# Designing a minibinder for a Crenobacter chalcone isomerase domain-containing protein

The target was a chalcone isomerase domain-containing protein from Crenobacter.

Target sequence: MSAKFNSLVLSACLALMAGLAHALPPALAQTPALEVLGKGTMRWFGLKLYDAALFTPAGAPWQAGAPYALELRYARAFEGEALARSSGDEIARQGVPQAEIERYVELLRGVFPDVAAGDVIVGARRADGGASFWHNGRPVGRIDDPVFARRFFGIWLAPTTREPALRRALTKEGR

Starting minibinder sequence: SKEEKKKLFFEFEEKLEKAMDENPYKEPDYELYYEVFIEMGLSEEEIDEMVEFIAEHKEELEEELEELEQ

Co-folded model of the target and the binder:
Amino acid sequence: MSAKFNSLVLSACLALMAGLAHALPPALAQTPALEVLGKGTMRWFGLKLYDAALFTPAGAPWQAGAPYALELRYARAFEGEALARSSGDEIARQGVPQAEIERYVELLRGVFPDVAAGDVIVGARRADGGASFWHNGRPVGRIDDPVFARRFFGIWLAPTTREPALRRALTKEGR
Amino acid sequence: SKEEKKKLFFEFEEKLEKAMDENPYKEPDYELYYEVFIEMGLSEEEIDEMVEFIAEHKEELEEELEELEQ
């Protein structure tokens, strides 16, 4: 087993108005609207993997218990299997028991498609606490377990993230 | 020197990107990165030094890569 995806990193922020830069799937329409809070780029040993953008209600500071969406625009192709496995590895860093990791990877295998360079995956935490996913605007799955959703988005947003600079860029924590 | 290691890092990145373009669904892994350094002519000791250098200067190197890409 190689040490794949040891790091996922970011930068850049730009406002606005998601409708001008990126339109989130219509199913995520809400009031206040989800708007870009922060953006960044993920690299692994310099190799760009994807650009990420975090959307929160009215672009407000991120709150784990609120609705939000994370958009990943891939710079390279990946198999869905690899995306699911690497997600499991990153969730494990949160101290999650191995049996739960295996279950989460299986759920993610049912959700993640293969992606090509330029493809977009949107993951959203819904108001009910679950997670929904889109690939290039098409829905590819829902996972209703709110513990899963917290842990999945924790890959980027929890203090345990492997990429603290990425977390700062997404959340705009400048302190 | 730090300047020499930066030049090696940018050469490494270019070769790595070329290798990945030739195998578009190959996942990047540590063995691929090691092989690229070997192709560049580095000894095991020099590779260890580069790995430490990249880890220590990660943010700076990534900012410089971003500048080169734009």

All structures and binding outcomes described here were computed, and none was measured.

## 1. E17F/Y30S/K58L

E17F/Y30S/K58L was predicted to weaken binding. The substitutions fell in binder helices 1, 2 and 3, respectively. Neither the starting design nor this variant could be placed reliably on the target, so contacts could not explain the difference. The starting design remained the incumbent, the best design so far.

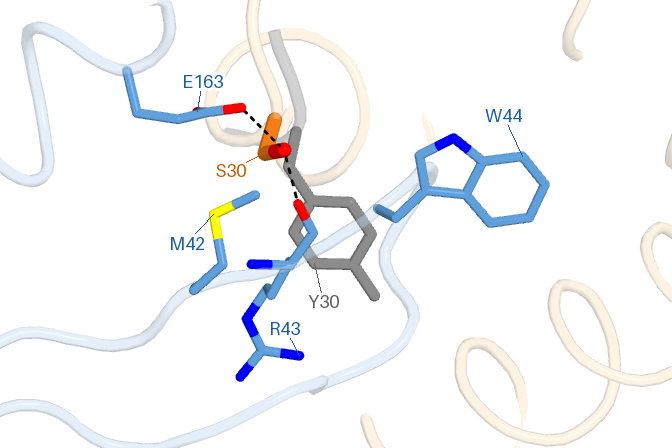
Binder substitution Y30S near target M42, R43, W44 and E163, with the old binder laid onto the new pose, the old side chain gray, the new one orange and target residues blue. Throughout, dashed lines are the polar contacts of just the one model drawn; the text follows the consensus of the predictions, so the two can differ.

## 2. P28I/D29N/I54T

For the binder carrying P28I/D29N/I54T, the modelled association was favored over the incumbent's. A well-defined pose emerged, in which I28, in a binder loop, nestled against target W44, L47 and F78. Binder N29 only grazed target W44, while T54 in helix 3 rested on target F45. Isoleucine's branched hydrocarbon plausibly suited this nonpolar patch, although the gain belonged to the three substitutions together. All were carried forward.

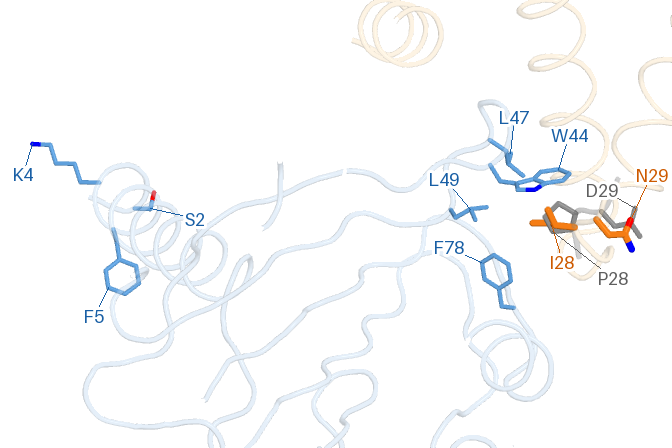
Binder substitutions P28I/D29N with target residues including W44, L47, L49 and F78.

## 3. E62W

Predicted binding after E62W was about the same. In binder helix 3, glutamate had lain against target R43. Tryptophan kept that contact and also reached target F45 and G46, but binder F9 lost its contact with F45. The large ring may simply have traded one piece of packing for another, and it was not retained.

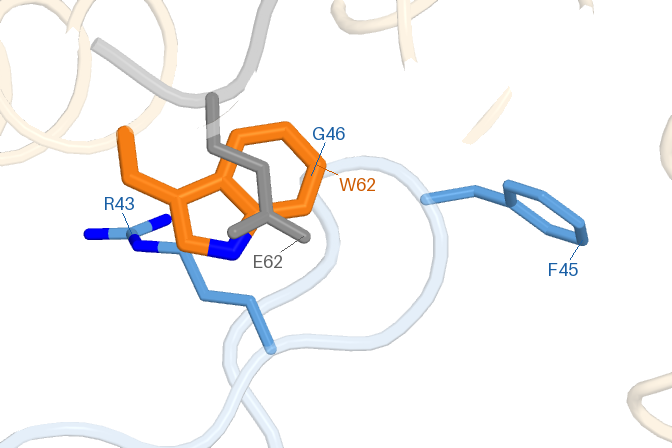
Binder substitution E62W beside target R43, F45 and G46.

## 4. F12L

With F12L, the modelled complex seemed about as tightly bound. Phenylalanine in binder helix 1 had packed against target F45, which the smaller leucine only brushed. Meanwhile, binder E17 gained contact with target L47, perhaps offsetting the loss. An aromatic ring did not appear essential here, but the incumbent kept F12.

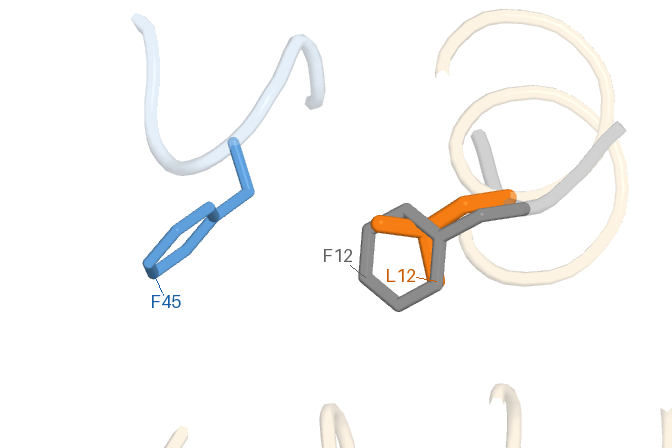
Binder substitution F12L beside target F45.

## 5. E17Q/K58M/E59D

E17Q/K58M/E59D weakened predicted binding. Binder E17 had formed a salt bridge with target R76, binder K58 with target E163, and binder E59 with target R168. The variant had no reliable placement. Glutamine and methionine removed charges, while aspartate kept its charge on a shorter arm, so disrupted pairing was a plausible cause. No single substitution could be blamed, and none was kept.

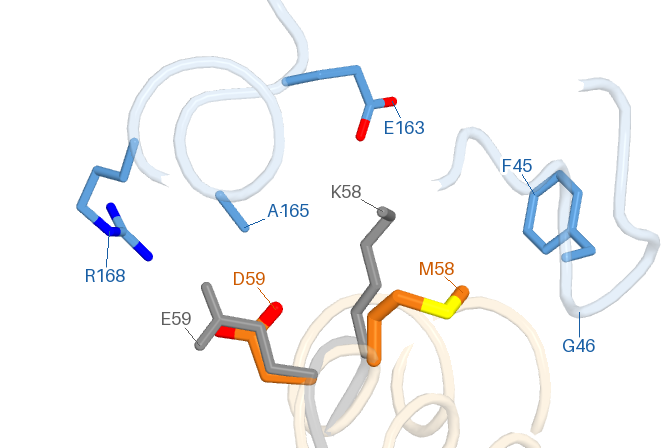
Binder substitutions K58M/E59D near target E163, A165 and R168, with the variant laid onto the earlier pose.

## 6. P24Q

For the binder carrying P24Q, the computed association was strongly disfavored relative to the incumbent's. Proline, in a binder loop, had made only glancing contact with target A77, yet without it the pose became uncertain. So slight a contact did not explain the loss. Proline restricts the backbone and may have held the loop in shape for nearby binder I28. P24 stayed.

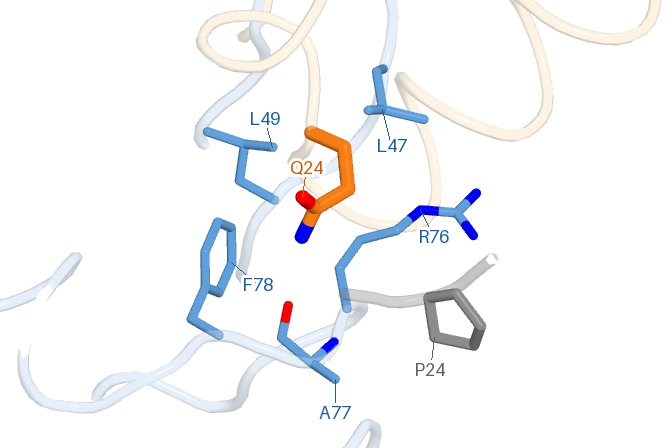
Binder substitution P24Q near target R76, A77 and F78, with the variant laid onto the earlier pose.

## 7. I28Q

Binding after I28Q was predicted to be much weaker. The binder's loop isoleucine had sat among target W44, L47 and F78, and with glutamine no dependable pose remained. Burying a polar amide without hydrogen-bond partners is costly, which probably made it a poor match for this patch. This lone substitution supported a central role for I28, which was retained.

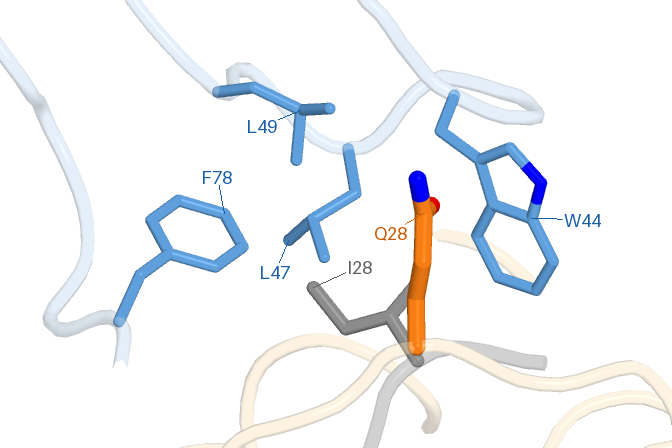
Binder substitution I28Q among target W44, L47, L49 and F78, with the variant laid onto the earlier pose.

## 8. E13R/L16E/E62Q

With E13R/L16E/E62Q, the predicted complex seemed more loosely bound. In binder helix 1, E13 had touched target G46 and L16 had packed against target W44 and L47; in helix 3, E62 had met target R43. The variant could not be positioned with confidence. A carboxylate at binder position 16, facing nonpolar side chains, was a likely liability, but its effect was not isolated. The incumbent stood.

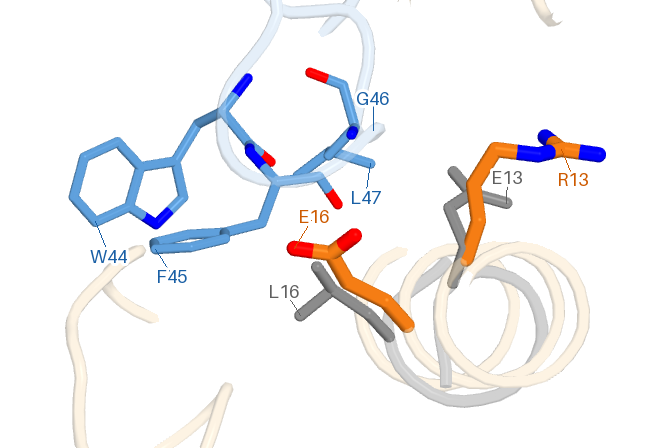
Binder substitutions E13R/L16E with target W44, F45, G46 and L47.

## 9. E13Q

E13Q had essentially no effect on predicted binding. Glutamine in binder helix 1 lay against target G46 just as glutamate had. The two are similar in size, and glycine offers no charged partner, so the negative charge was probably dispensable. The incumbent kept E13.

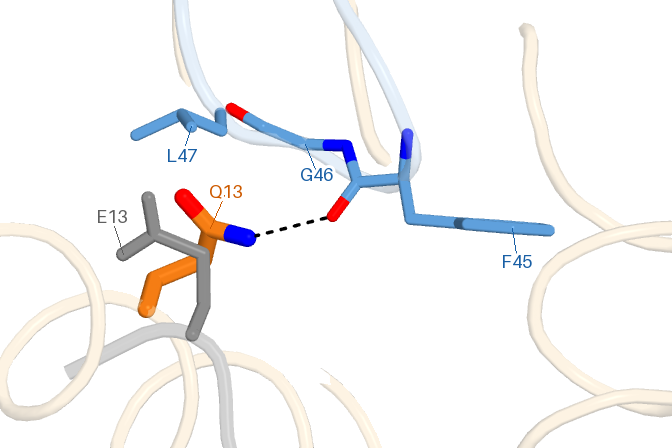
Binder substitution E13Q beside target F45, G46 and L47.

## 10. Y30K

For the binder carrying Y30K, the predicted association was favored over the incumbent's. Tyrosine in binder helix 2 had leaned on target F45, whereas lysine made no lasting target contact. Elsewhere, binder L32 now met target W44, binder V51 met target F45, and binder E27 formed a salt bridge with target R85. The benefit therefore seemed indirect, as if removing the ring had let other residues settle against the target. Y30K was carried forward.

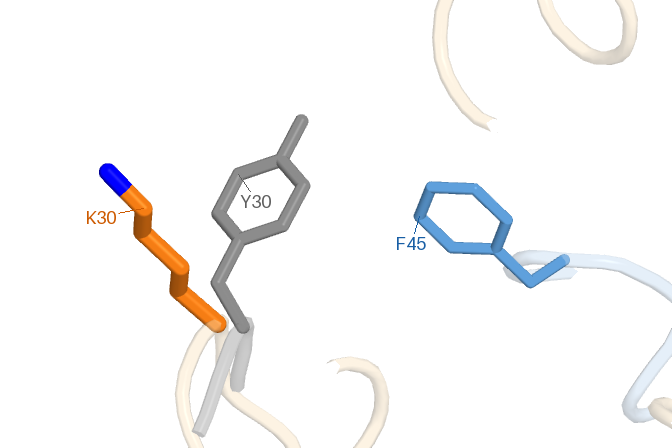
Binder substitution Y30K near target F45.

## 11. E59F

Computed binding after E59F was much weaker. Glutamate in binder helix 3 had rested on target A165 and paired with target R168, and phenylalanine left the binder without a trustworthy pose. A neutral ring could not replace the salt bridge, suggesting that this pairing helped anchor the helix. E59 stayed.

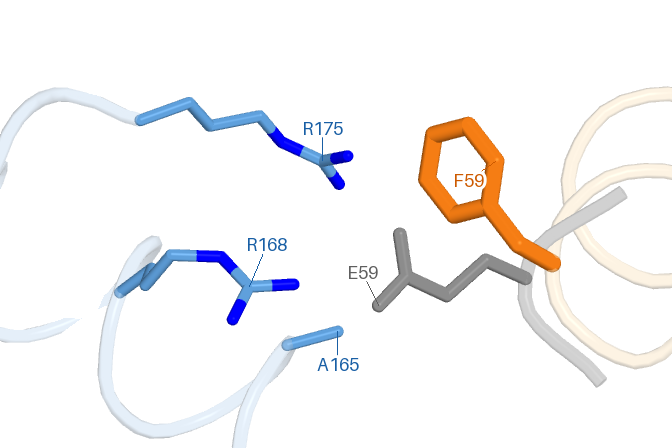
Binder substitution E59F with target A165, R168 and R175.

## 12. E62D

With E62D, the modelled complex seemed much more tightly bound. In the incumbent, this helix 3 glutamate had touched target R43 but also lain close to the negatively charged target E163. Aspartate kept the R43 contact without that close approach, although the bridge from binder E27 to target R85 disappeared.

The shorter side chain may have eased repulsion while keeping an acid near the arginine. That would fit the unchanged outcome of E62W, which had removed attraction and repulsion alike in an earlier design. E62D joined the incumbent.

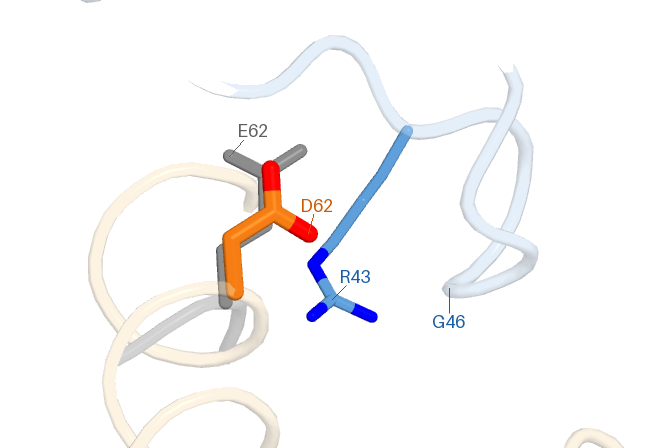
Binder substitution E62D beside target R43 and G46.

## 13. E59I/E66D/E69R

E59I/E66D/E69R was predicted to weaken binding greatly. All three lay in binder helix 3. I59 still touched target A165 but could not form the salt bridge with target R168. D66 gained a bridge with target R43, while R69 lost the one E69 had made to the same residue. Damage from losing E59 would agree with E59F, though the charge reversal at position 69 could also have contributed. The variant was dropped.

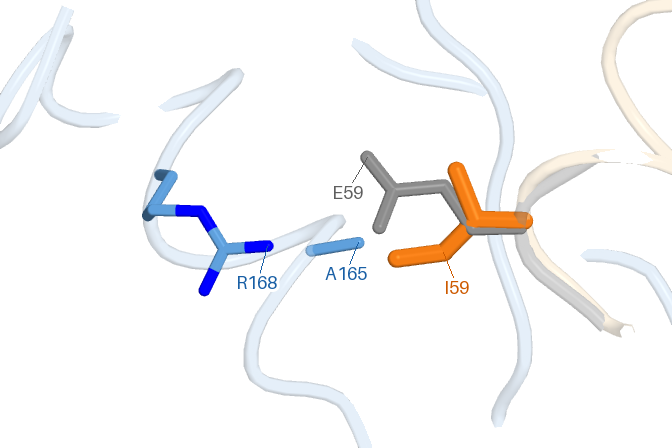
Binder substitution E59I near target A165 and R168, with the old binder laid onto the new pose.

## 14. Y33F

For the binder carrying Y33F, the modelled association was strongly disfavored relative to the incumbent's. This helix 2 residue lost only its hydroxyl and still packed against target W44 and F45. Elsewhere, binder F12 lost contact with target F45, and binder F9 gained contact with target G46. These shifts hinted at altered seating but did not explain so large a loss. The substitution was not kept.

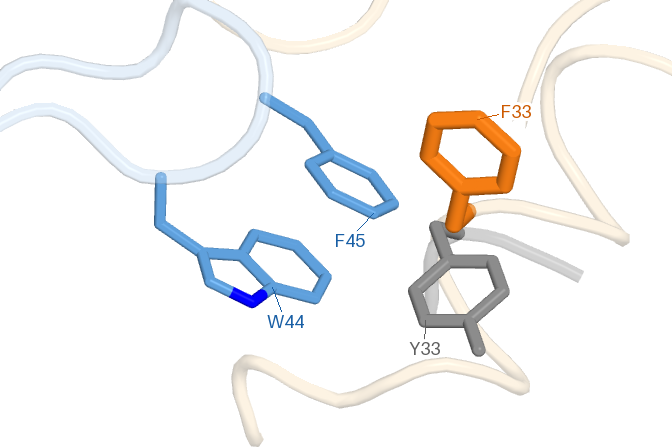
Binder substitution Y33F beside target W44 and F45.

## 15. Y33W

Binding after Y33W was expected to be much weaker. Like tyrosine, tryptophan met target W44 and F45. Binder F9 again reached target G46, and this time binder V51 came away from target F45. The bulkier ring may have disturbed neighboring packing, though size alone could not account for Y33F as well. The incumbent was unchanged.

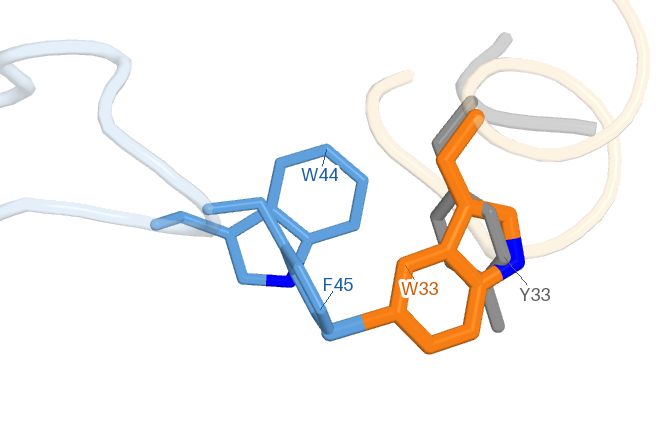
Binder substitution Y33W beside target W44 and F45.

## 16. E17V/Y33V/E66D

With E17V/Y33V/E66D, the predicted complex seemed more tightly bound. In binder helix 1, E17 had packed against target L47 and bridged to target R76, and valine only skimmed both. V33 preserved the helix 2 contacts with target W44 and F45, although binder L16 lost touch with W44. In helix 3, E66 had scarcely reached target T41 and R43, whereas D66 formed a salt bridge with R43.

Position 33 thus needed neither a ring nor a hydroxyl in this setting. Compact packing and the new bridge may both have helped, but neither was isolated, and E66D had also appeared in a losing variant. All three substitutions were carried forward.

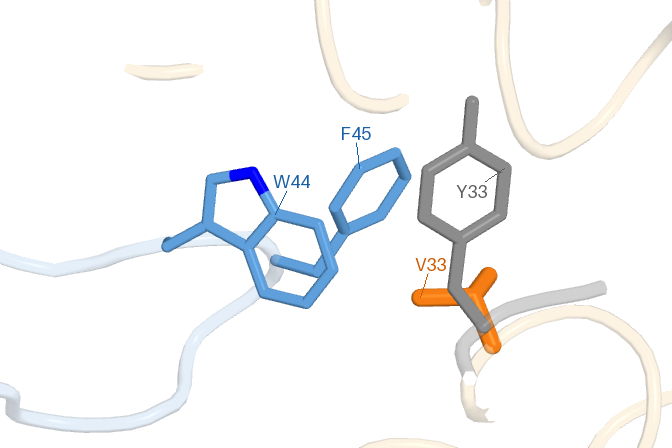
Binder substitution Y33V beside target W44 and F45.

## 17. E13H/L16F/E64L

E13H/L16F/E64L left predicted binding about unchanged. In binder helix 1, H13 maintained contact with target G46, and F16 reached target W44 and F45 as well as the L47 that leucine had touched. Position 64 in helix 3 had no persistent target contact before or after. The broader packing brought no net gain in this combination, and the incumbent stood.

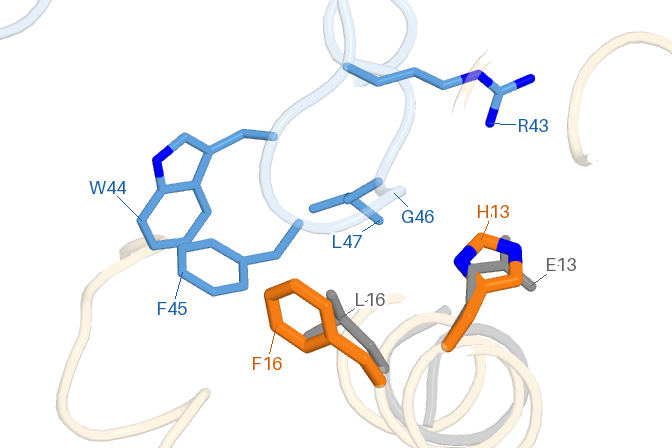
Binder substitutions E13H/L16F with target R43, W44, F45, G46 and L47.

## 18. F12W/L16I/V17E

For the binder carrying F12W/L16I/V17E, the computed association was strongly disfavored relative to the incumbent's. Along binder helix 1, W12 still met target F45 and I16 still met target L47. E17 regained its packing against target L47 and its bridge to target R76, which binder M20 now also touched. The contacts did not explain the loss. Tryptophan's bulk or isoleucine's branching near the backbone might have strained the fit, but the effects could not be separated. None was kept.

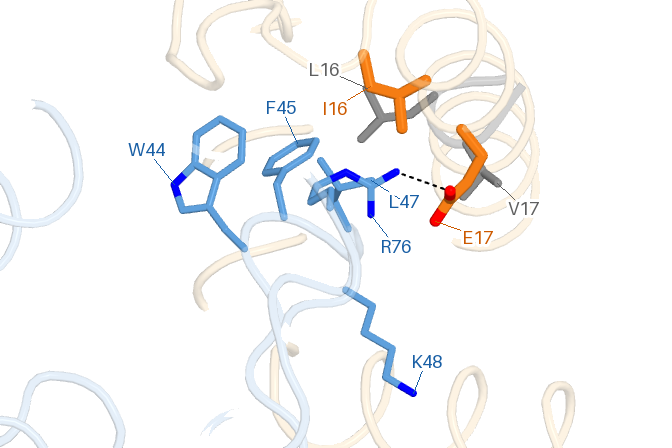
Binder substitutions L16I/V17E with target W44, F45, L47, K48 and R76.

## The resulting design

The best design overall was variant 16, which carried E17V/P28I/D29N/Y30K/Y33V/I54T/E62D/E66D relative to the start. It had a confidently modelled interface and was predicted to bind far better than the starting design.

Final sequence: SKEEKKKLFFEFEEKLVKAMDENPYKEINKELVYEVFIEMGLSEEEIDEMVEFTAEHKEELDEELDELEQ

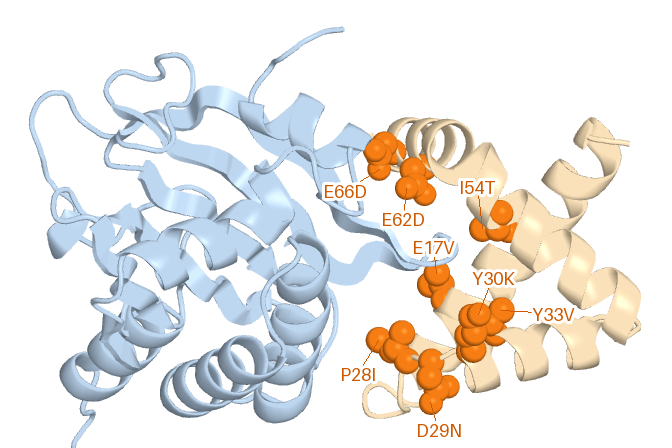
The whole final complex, with the target pale blue, the binder pale orange and side chains that differ from the start shown as orange spheres.

## What this target wants from a binder

The predictions favored nonpolar packing around target W44, F45, L47 and F78. Binder I28 was the best-supported hydrophobic anchor, with P24 possibly shaping its loop. Binder V33 covered target W44 and F45; binder F9, F12, V51 and T54 gathered around target F45; and binder L16 and M20 met target L47. Lysine was preferred to tyrosine at binder position 30, while position 13 tolerated losing its charge.

Around that patch, the predictions favored complementary charges with suitable reach, most clearly glutamate at binder position 59 for target R168 and the shorter aspartate at position 62 beside target R43. Further bridges joined binder D21 to target R76, binder K58 to target E163, binder D66 to target R43, and binder E69 to target R43 and K48, though none was tested alone. Binder K58 also hydrogen-bonded to the backbone of target R43.

The predictions argued against glutamine at binder positions 24 and 28, replacement of E59, phenylalanine or tryptophan at position 33 and, less certainly, a charge at position 16. Larger side chains and extra contacts did not by themselves improve predicted binding, whereas shortening one acid by a single methylene group improved it greatly.